Mutating an antibody against a TfoX/Sxy family protein

The target is a TfoX/Sxy family protein from Algiphilus sp., whose residues appear without a prefix: MNADLQFAQLVADQLSEWAPIRPRRMFGGVGLFREGRMFALVYDGALYFKCNAQNAAAFDAVQAPAFCYHRQGRTIALSYRQAPEAAIDDADDLRGWADHAWRAALSKSHDTN

The starting antibody Fv has heavy (H:) and light (L:) chains, each numbered sequentially: VH: QVQLVQSGAEVKKPGSSVKVSCKASGGSIINNIISWVRQAPGQGLEWMGWIFLNIEMTNYAQKFQGRVIITADESSNTAYMELNSLKSEDTAVYYCAKVAIDTIDGVPDYSSLDMDIWGQGTMVTVSS VL: DIVLTQTPLSLPVSLGDQASISCRSSQSLLDSDGNNYLHWYLQKPGQSPKLLIYKASNRASGVPDRFSGSGSGTDFTLKISRVEAEDLGVYFCSQGNDDLPTTFGAGTKLELK

Predicted structure:
Amino acid sequence: MNADLQFAQLVADQLSEWAPIRPRRMFGGVGLFREGRMFALVYDGALYFKCNAQNAAAFDAVQAPAFCYHRQGRTIALSYRQAPEAAIDDADDLRGWADHAWRAALSKSHDTN
Amino acid sequence: QVQLVQSGAEVKKPGSSVKVSCKASGGSIINNIISWVRQAPGQGLEWMGWIFLNIEMTNYAQKFQGRVIITADESSNTAYMELNSLKSEDTAVYYCAKVAIDTIDGVPDYSSLDMDIWGQGTMVTVSS
Amino acid sequence: DIVLTQTPLSLPVSLGDQASISCRSSQSLLDSDGNNYLHWYLQKPGQSPKLLIYKASNRASGVPDRFSGSGSGTDFTLKISRVEAEDLGVYFCSQGNDDLPTTFGAGTKLELK
Repeated sequence: MNADLQFAQLVADQLSEWAPIRPRRMFGGVGLFREGRMFALVYDGALYFKCNAQNAAAFDAVQAPAFCYHRQGRTIALSYRQAPEAAIDDADDLRGWADHAWRAALSKSHDTN
Repeated sequence: QVQLVQSGAEVKKPGSSVKVSCKASGGSIINNIISWVRQAPGQGLEWMGWIFLNIEMTNYAQKFQGRVIITADESSNTAYMELNSLKSEDTAVYYCAKVAIDTIDGVPDYSSLDMDIWGQGTMVTVSS
Repeated sequence: DIVLTQTPLSLPVSLGDQASISCRSSQSLLDSDGNNYLHWYLQKPGQSPKLLIYKASNRASGVPDRFSGSGSGTDFTLKISRVEAEDLGVYFCSQGNDDLPTTFGAGTKLELK
């Protein structure tokens, strides 16, 4: 089991009181799915949450990097931002970030601009 | 179980555009990667691109970058492929296909992009 | 892009023959996870392609055991132990993973002598 899958399963376990979370391997990382919708991903040891207009300010406040996927010399930016490291250590904080990411995942993509 | 049904054949003039639809049933399009492949008469298969609506990600073959737009609509459970600035060389059957989802140690895996369910194909003819 | 070279381009057979089709890749398809992302499809006349073999050696659902795939790295083979009439058509190898653009071989037409 690779390190990203182990980390994703840890995050899913910490979120188990919030919702059943299913990790899925993809694109060199691991997606975290609730009810069949991806709201977070783990890539290269970092956790990223879905971002929209409602939660962007919180990520901007900590200057969280956007997730970028590199393929064939091209960079594709997704609407996901890196979670603060402190969120991973606090289950209540993690659930708060996850809930806002879940609400962002339920919205249409044009709402995130 | 999943089925993909495509829109009907089209005849187009050079310079115009075509938009082919691919409606899914028996499964949700948002949870699947939908790939588009074309085949010119008597020729082989050529990948055009794919969409994974769940993460709002598209990927296009370099040959089609700038001319192809792949979209999907969750509410209608339908994917679309639009090809612009058509040339006679674009005459082909256009297929949509669902990427298979493997399971490794109880975990779904999207690393392999083999296509297990194909639409019936849509013939697009470009002639003056 | 990865180039896949299929040989032969035409394979005339009698029913009951063993058939063997080769696919050679311009670069290794063996990933660090130990999988070879090489797939085989059959297209019967007038039909859409059908997946036969995925990741070099795994038979897709409903594919008879007379079909087998083998190989690793750059050299791959599809074998049919006893050709039946329903096996006639064009066989394509393809490479596809979540990192590289998908490509196809030119096809091998399996036809009656």

All structures and binding effects here are computed rather than measured, so they may be mistaken.

Step 1. H:Ser111, in CDR-H3, only grazes Arg25. What does H:Ser111Asn do?

Prediction: It scores above the starting design and becomes the running best. The asparagine rests against Met26 and hydrogen-bonds to the Phe27 backbone, suggesting that its neutral amide reaches a surface that serine cannot.

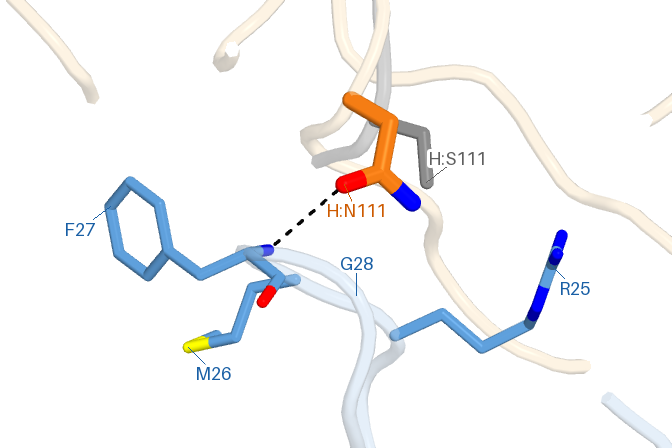
H:Ser111Asn beside Arg25, Met26, Phe27 and Gly28, with the old side chain gray, the new one orange and target residues blue. In every panel, a dashed line is a polar contact in that particular model; the text counts only contacts that most of the models share.

Step 2. L:Gly96, in CDR-L3, has no steady contact with the target. How does L:Gly96Ala fare?

Prediction: It scores about level with the running best and is not kept. Alanine makes no lasting contact either, so the added methyl probably has little to offer.

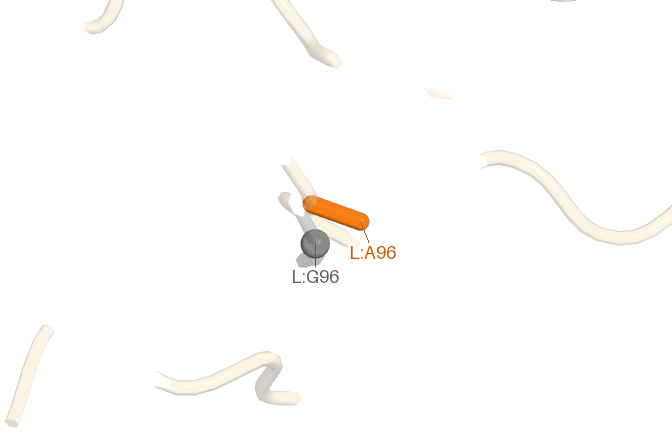
L:Gly96Ala, with no target residue near enough to draw.

Step 3. H:Asn111 touches Met26 and bonds to the Phe27 backbone. What follows from H:Asn111Glu?

Prediction: The mutation is predicted to impair binding, so asparagine stays. Glutamate merely brushes Arg25 and Met26, and the hydrogen bond disappears. A longer, charged side chain that cannot donate such a bond seems to fit less well.

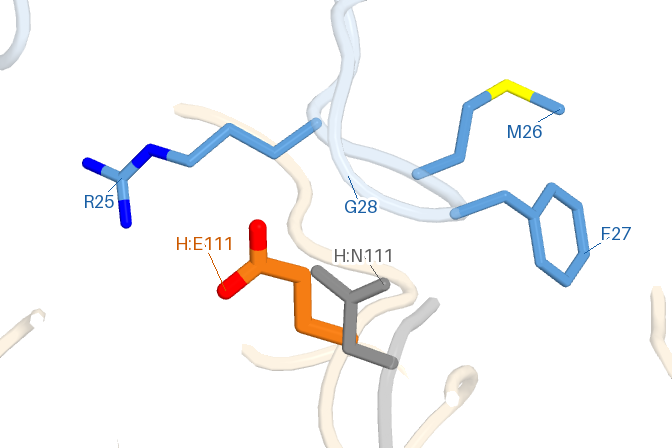
H:Asn111Glu beside Arg25, Met26, Phe27 and Gly28.

Step 4. In CDR-H3, H:Pro108 lies against Arg24 and pairs backbone to backbone with Arg25. H:Asp102, H:Asp105 and CDR-L1's L:Ser32 have no stable target contacts. What happens with H:Asp102Gly, H:Asp105Asn, H:Pro108Glu and L:Ser32Glu together?

Prediction: The set is predicted to improve binding, and all four are carried forward. H:Glu108 keeps proline's contacts and adds salt bridges to Arg22 and Arg24, while the other new residues stay clear of the target. Elsewhere, L:Asp33 gains a salt bridge to Arg25 and H:Asn31 loses a hydrogen bond to Arg24. Charge pairing with this arginine-rich strand is a plausible reason, though no mutation can be credited alone.

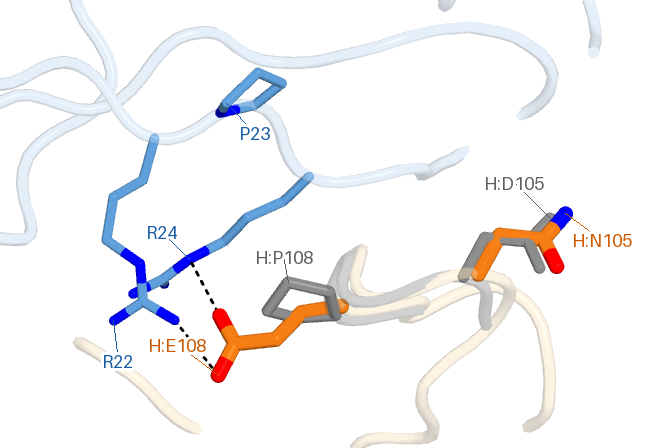
H:Pro108Glu and H:Asp105Asn with Arg22, Pro23 and Arg24.

Step 5. H:Ile55, in CDR-H2, sits against Phe27 and Met38. What is the effect of H:Ile55Phe?

Prediction: Modelled binding is essentially unchanged, and isoleucine stays. The ring meets Met26, Met38, Leu41, Phe67 and Leu78 but gives up Phe27. This hydrophobic patch apparently accepts either side chain without rewarding the wider reach.

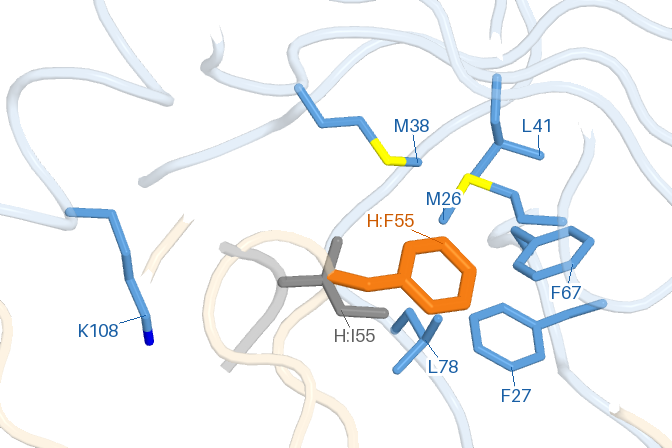
H:Ile55Phe among Met26, Phe27, Met38, Leu41, Phe67 and Leu78.

Step 6. H:Ile101, in CDR-H3, makes no consistent target contact. How does H:Ile101Leu compare?

Prediction: Leucine scores above the running best and is kept. It now packs against Arg24. The two side chains are isomers, so moving the branch farther from the backbone probably improves the fit against the arginine.

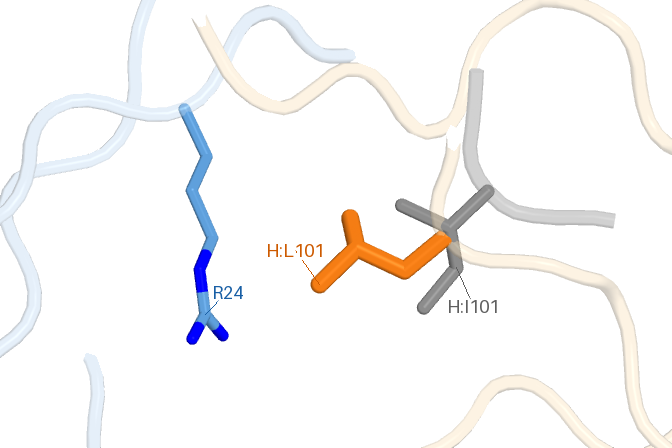
H:Ile101Leu with Arg24.

Step 7. In CDR-H2, H:Asn54 bonds to the Gly36 and Met38 backbones and touches Arg37, while H:Ile55 meets Met26, Phe27, Met38 and Tyr80. Arg25 lies against H:Asp109 of CDR-H3 and forms a salt bridge with L:Asp33. What comes of H:Asn54Val, H:Ile55Gln, H:Asp109Thr and L:Asp33Met?

Prediction: This variant scores far below the running best and is dropped. It cannot be placed reliably on the target, so its contacts are unknown. Losing a hydrogen-bonding amide, a hydrophobic side chain or the acids near Arg25 could each contribute.

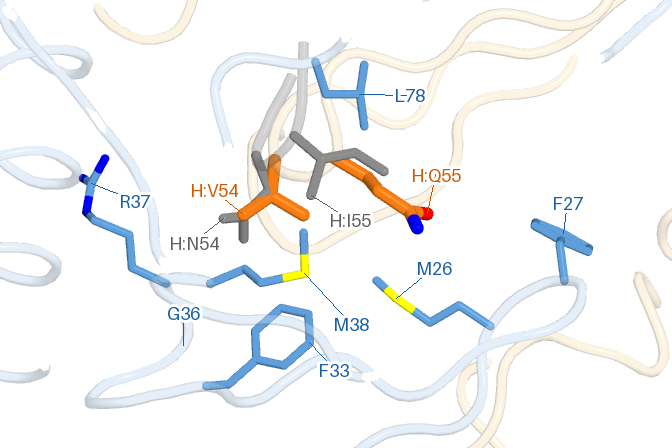
H:Asn54Val and H:Ile55Gln with Met26, Phe27, Gly36, Arg37 and Met38.

Step 8. In CDR-H3, H:Ile104 scarcely reaches Arg25, and H:Leu113 has no regular partner on the target. What do H:Ile104Thr and H:Leu113His do?

Prediction: Together they are predicted to improve binding, and both join the running best. Threonine still only skims Arg25, histidine finds no partner, and H:Asn111 loses its bond to the Phe27 backbone. The contacts do not explain the gain.

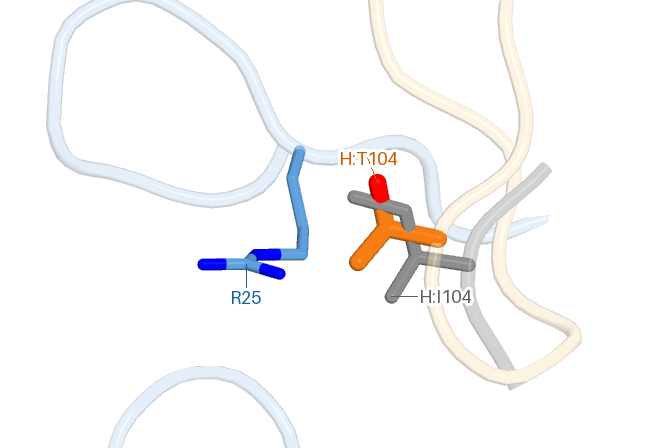
H:Ile104Thr with Arg25.

Step 9. H:Leu101 leans on Arg24. What happens with H:Leu101Ala?

Prediction: Alanine is predicted to impair binding severely, so leucine remains. The position loses its contact with Arg24, probably because a methyl is too short to reach. As a lone mutation, this is direct evidence that the side chain matters in the model.

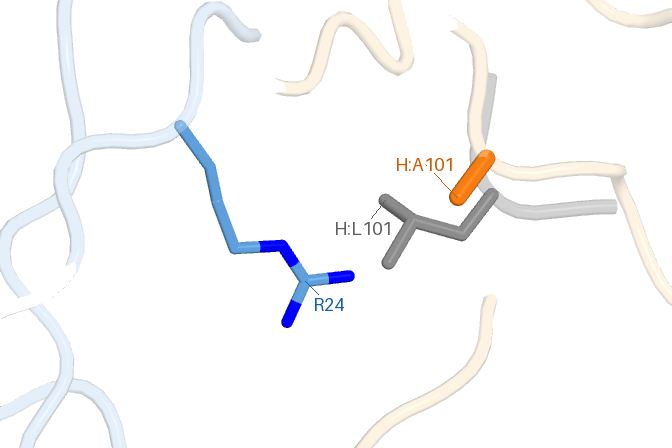
H:Leu101Ala with Arg24.

Step 10. H:Phe52, in CDR-H2, contacts Met26 and Phe33. H:Tyr110, in CDR-H3, lies against Arg24 and Met26, hydrogen-bonds to Arg24 and pairs with the Arg25 backbone. How do H:Phe52Leu and H:Tyr110Ala fare?

Prediction: The pair scores below the running best and is set aside. Leucine touches Phe27 instead. Alanine keeps the backbone pairing and some Arg24 packing, but loses Met26 and the Arg24 hydrogen bond. H:Asn54 also loses its bonds to the target backbone. One or both rings likely help seat the antibody around Met26.

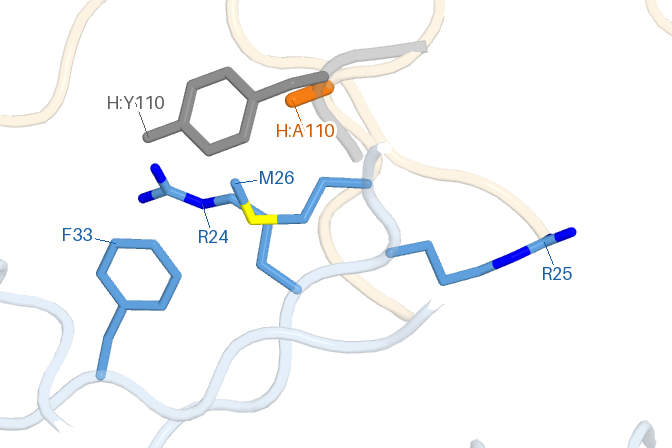
H:Tyr110Ala with Arg24, Arg25, Met26 and Phe33.

Step 11. H:Glu108 forms salt bridges with Arg22 and Arg24, and H:Asp109 rests on Arg25. What follows from H:Glu108Arg and H:Asp109Thr?

Prediction: They are predicted to impair binding greatly, and neither is kept. Both new residues bond to the Arg25 backbone, but the salt bridges and position 108's packing against Arg24 vanish. Removing acids and adding a positive charge beside the target's arginines probably turns attraction into repulsion.

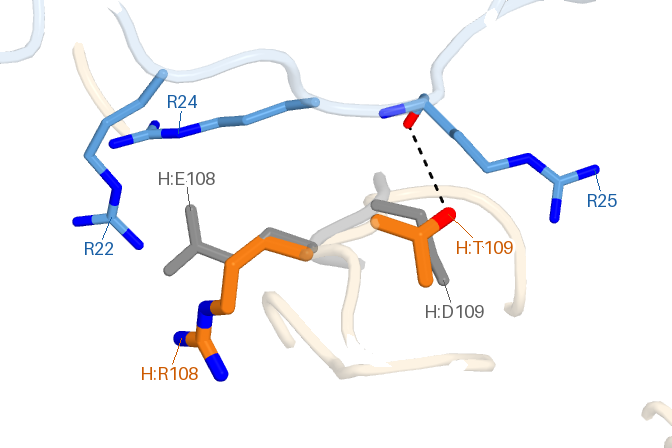
H:Glu108Arg and H:Asp109Thr with Arg22, Arg24 and Arg25.

Step 12. H:Asn54 bonds to the Gly36 and Met38 backbones, while H:Leu101, H:Asp109 and H:Tyr110 line the stretch from Arg24 to Met26. What is the effect of H:Asn54His, H:Leu101Val, H:Asp109Gly and H:Tyr110Phe?

Prediction: The combination scores far below the running best, which stands. Histidine keeps the Met38 bond but not the Gly36 bond, the new CDR-H3 residues hardly reach the target, and H:Glu56 loses its salt bridge to Lys50. A looser fit along the strand may be responsible, but the mutations cannot be judged separately.

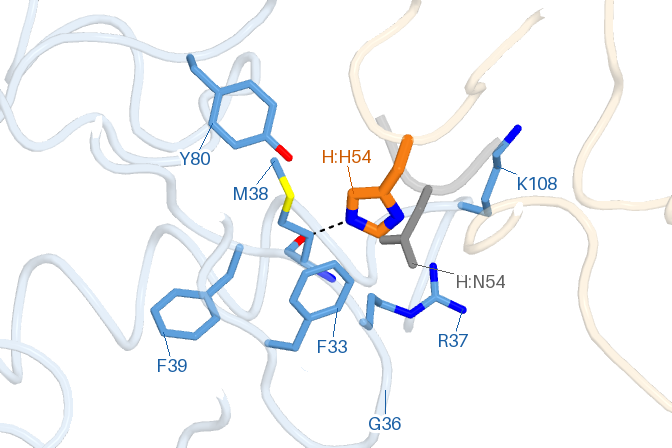
H:Asn54His with Phe33, Gly36, Arg37 and Met38.

Step 13. H:Leu101 touches Arg24, H:Glu108 pairs with Arg22 and Arg24, and L:Asp33 pairs with Arg25. H:Asn111 now only brushes Arg25 through Phe27. What do H:Leu101Phe, H:Glu108Trp, H:Asn111Thr and L:Asp33Arg do?

Prediction: Scoring below the running best, the set is discarded. Phenylalanine loses Arg24, and threonine just grazes Arg25. Tryptophan retains the Arg24 packing and backbone pairing without the salt bridges, and L:Arg33 puts a like charge near Arg25. Poorer charge matching and lost packing may both contribute.

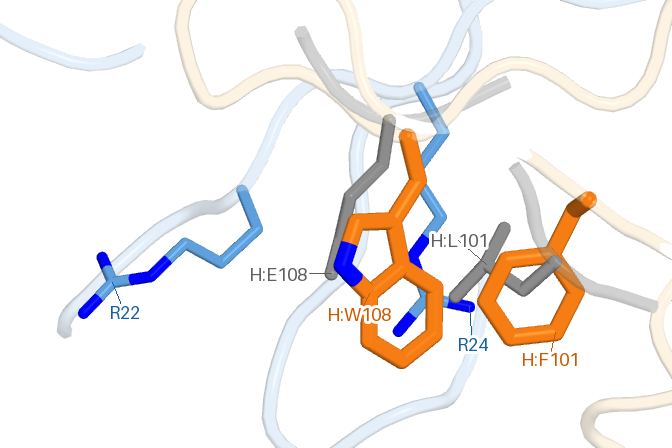
H:Glu108Trp and H:Leu101Phe with Arg22 and Arg24.

Step 14. In CDR-H2, H:Ile55 nestles against Met26, Phe27 and Met38, and H:Glu56 forms a salt bridge with Lys50. How do H:Ile55Lys and H:Glu56Gln compare?

Prediction: The pair is predicted to impair binding sharply and is not adopted. Lysine touches Met38 and Leu78 but leaves Met26 and Phe27, while glutamine offers Lys50 only a hydrogen bond. The cost probably comes from placing a charge in a hydrophobic patch, losing the salt bridge, or both.

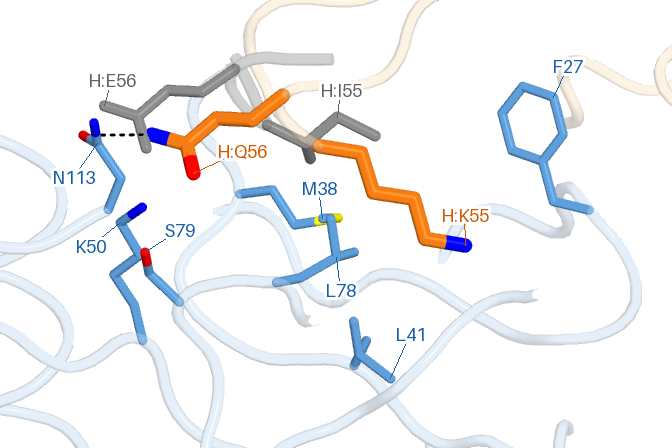
H:Ile55Lys and H:Glu56Gln with Phe27, Met38, Lys50 and Leu78.

The overall best design, reached in step 8, scores far above the start. It carries H:Ile101Leu, H:Asp102Gly, H:Ile104Thr, H:Asp105Asn, H:Pro108Glu, H:Ser111Asn, H:Leu113His and L:Ser32Glu: VH: QVQLVQSGAEVKKPGSSVKVSCKASGGSIINNIISWVRQAPGQGLEWMGWIFLNIEMTNYAQKFQGRVIITADESSNTAYMELNSLKSEDTAVYYCAKVALGTTNGVEDYNSHDMDIWGQGTMVTVSS VL: DIVLTQTPLSLPVSLGDQASISCRSSQSLLDEDGNNYLHWYLQKPGQSPKLLIYKASNRASGVPDRFSGSGSGTDFTLKISRVEAEDLGVYFCSQGNDDLPTTFGAGTKLELK

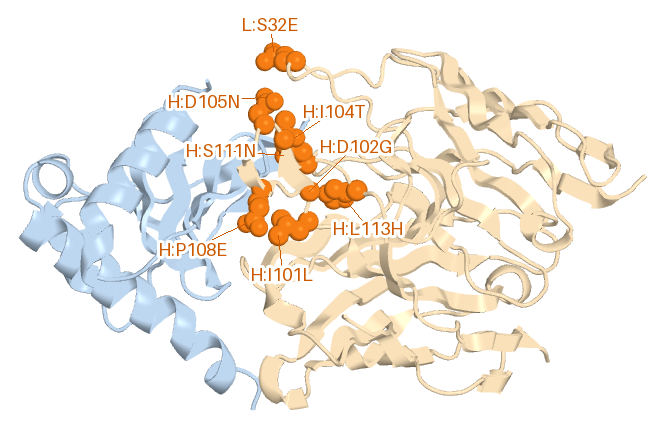
The final complex, with the target pale blue, the antibody pale orange and side chains that differ from the start as orange spheres.

Along the target strand from Arg22 to Met26, the predictions favor backbone pairing through H:108 and H:110, supported by acids at H:108 and L:33 and probably by H:Asp109 and the ring of H:Tyr110. Single mutations support leucine at H:101 and asparagine at H:111, although the latter's hydrogen bond does not persist. Most other preferences are inferred from grouped mutations.

In CDR-H2, the predictions favor an aromatic ring at H:52 and isoleucine or phenylalanine at H:55 against the hydrophobic patch around Met26, asparagine at H:54 for the Gly36 and Met38 backbones, and an acid at H:56 for Lys50. They disfavor positive charges facing the arginines, lysine in the hydrophobic patch, glutamate at H:111 and a short side chain at H:101.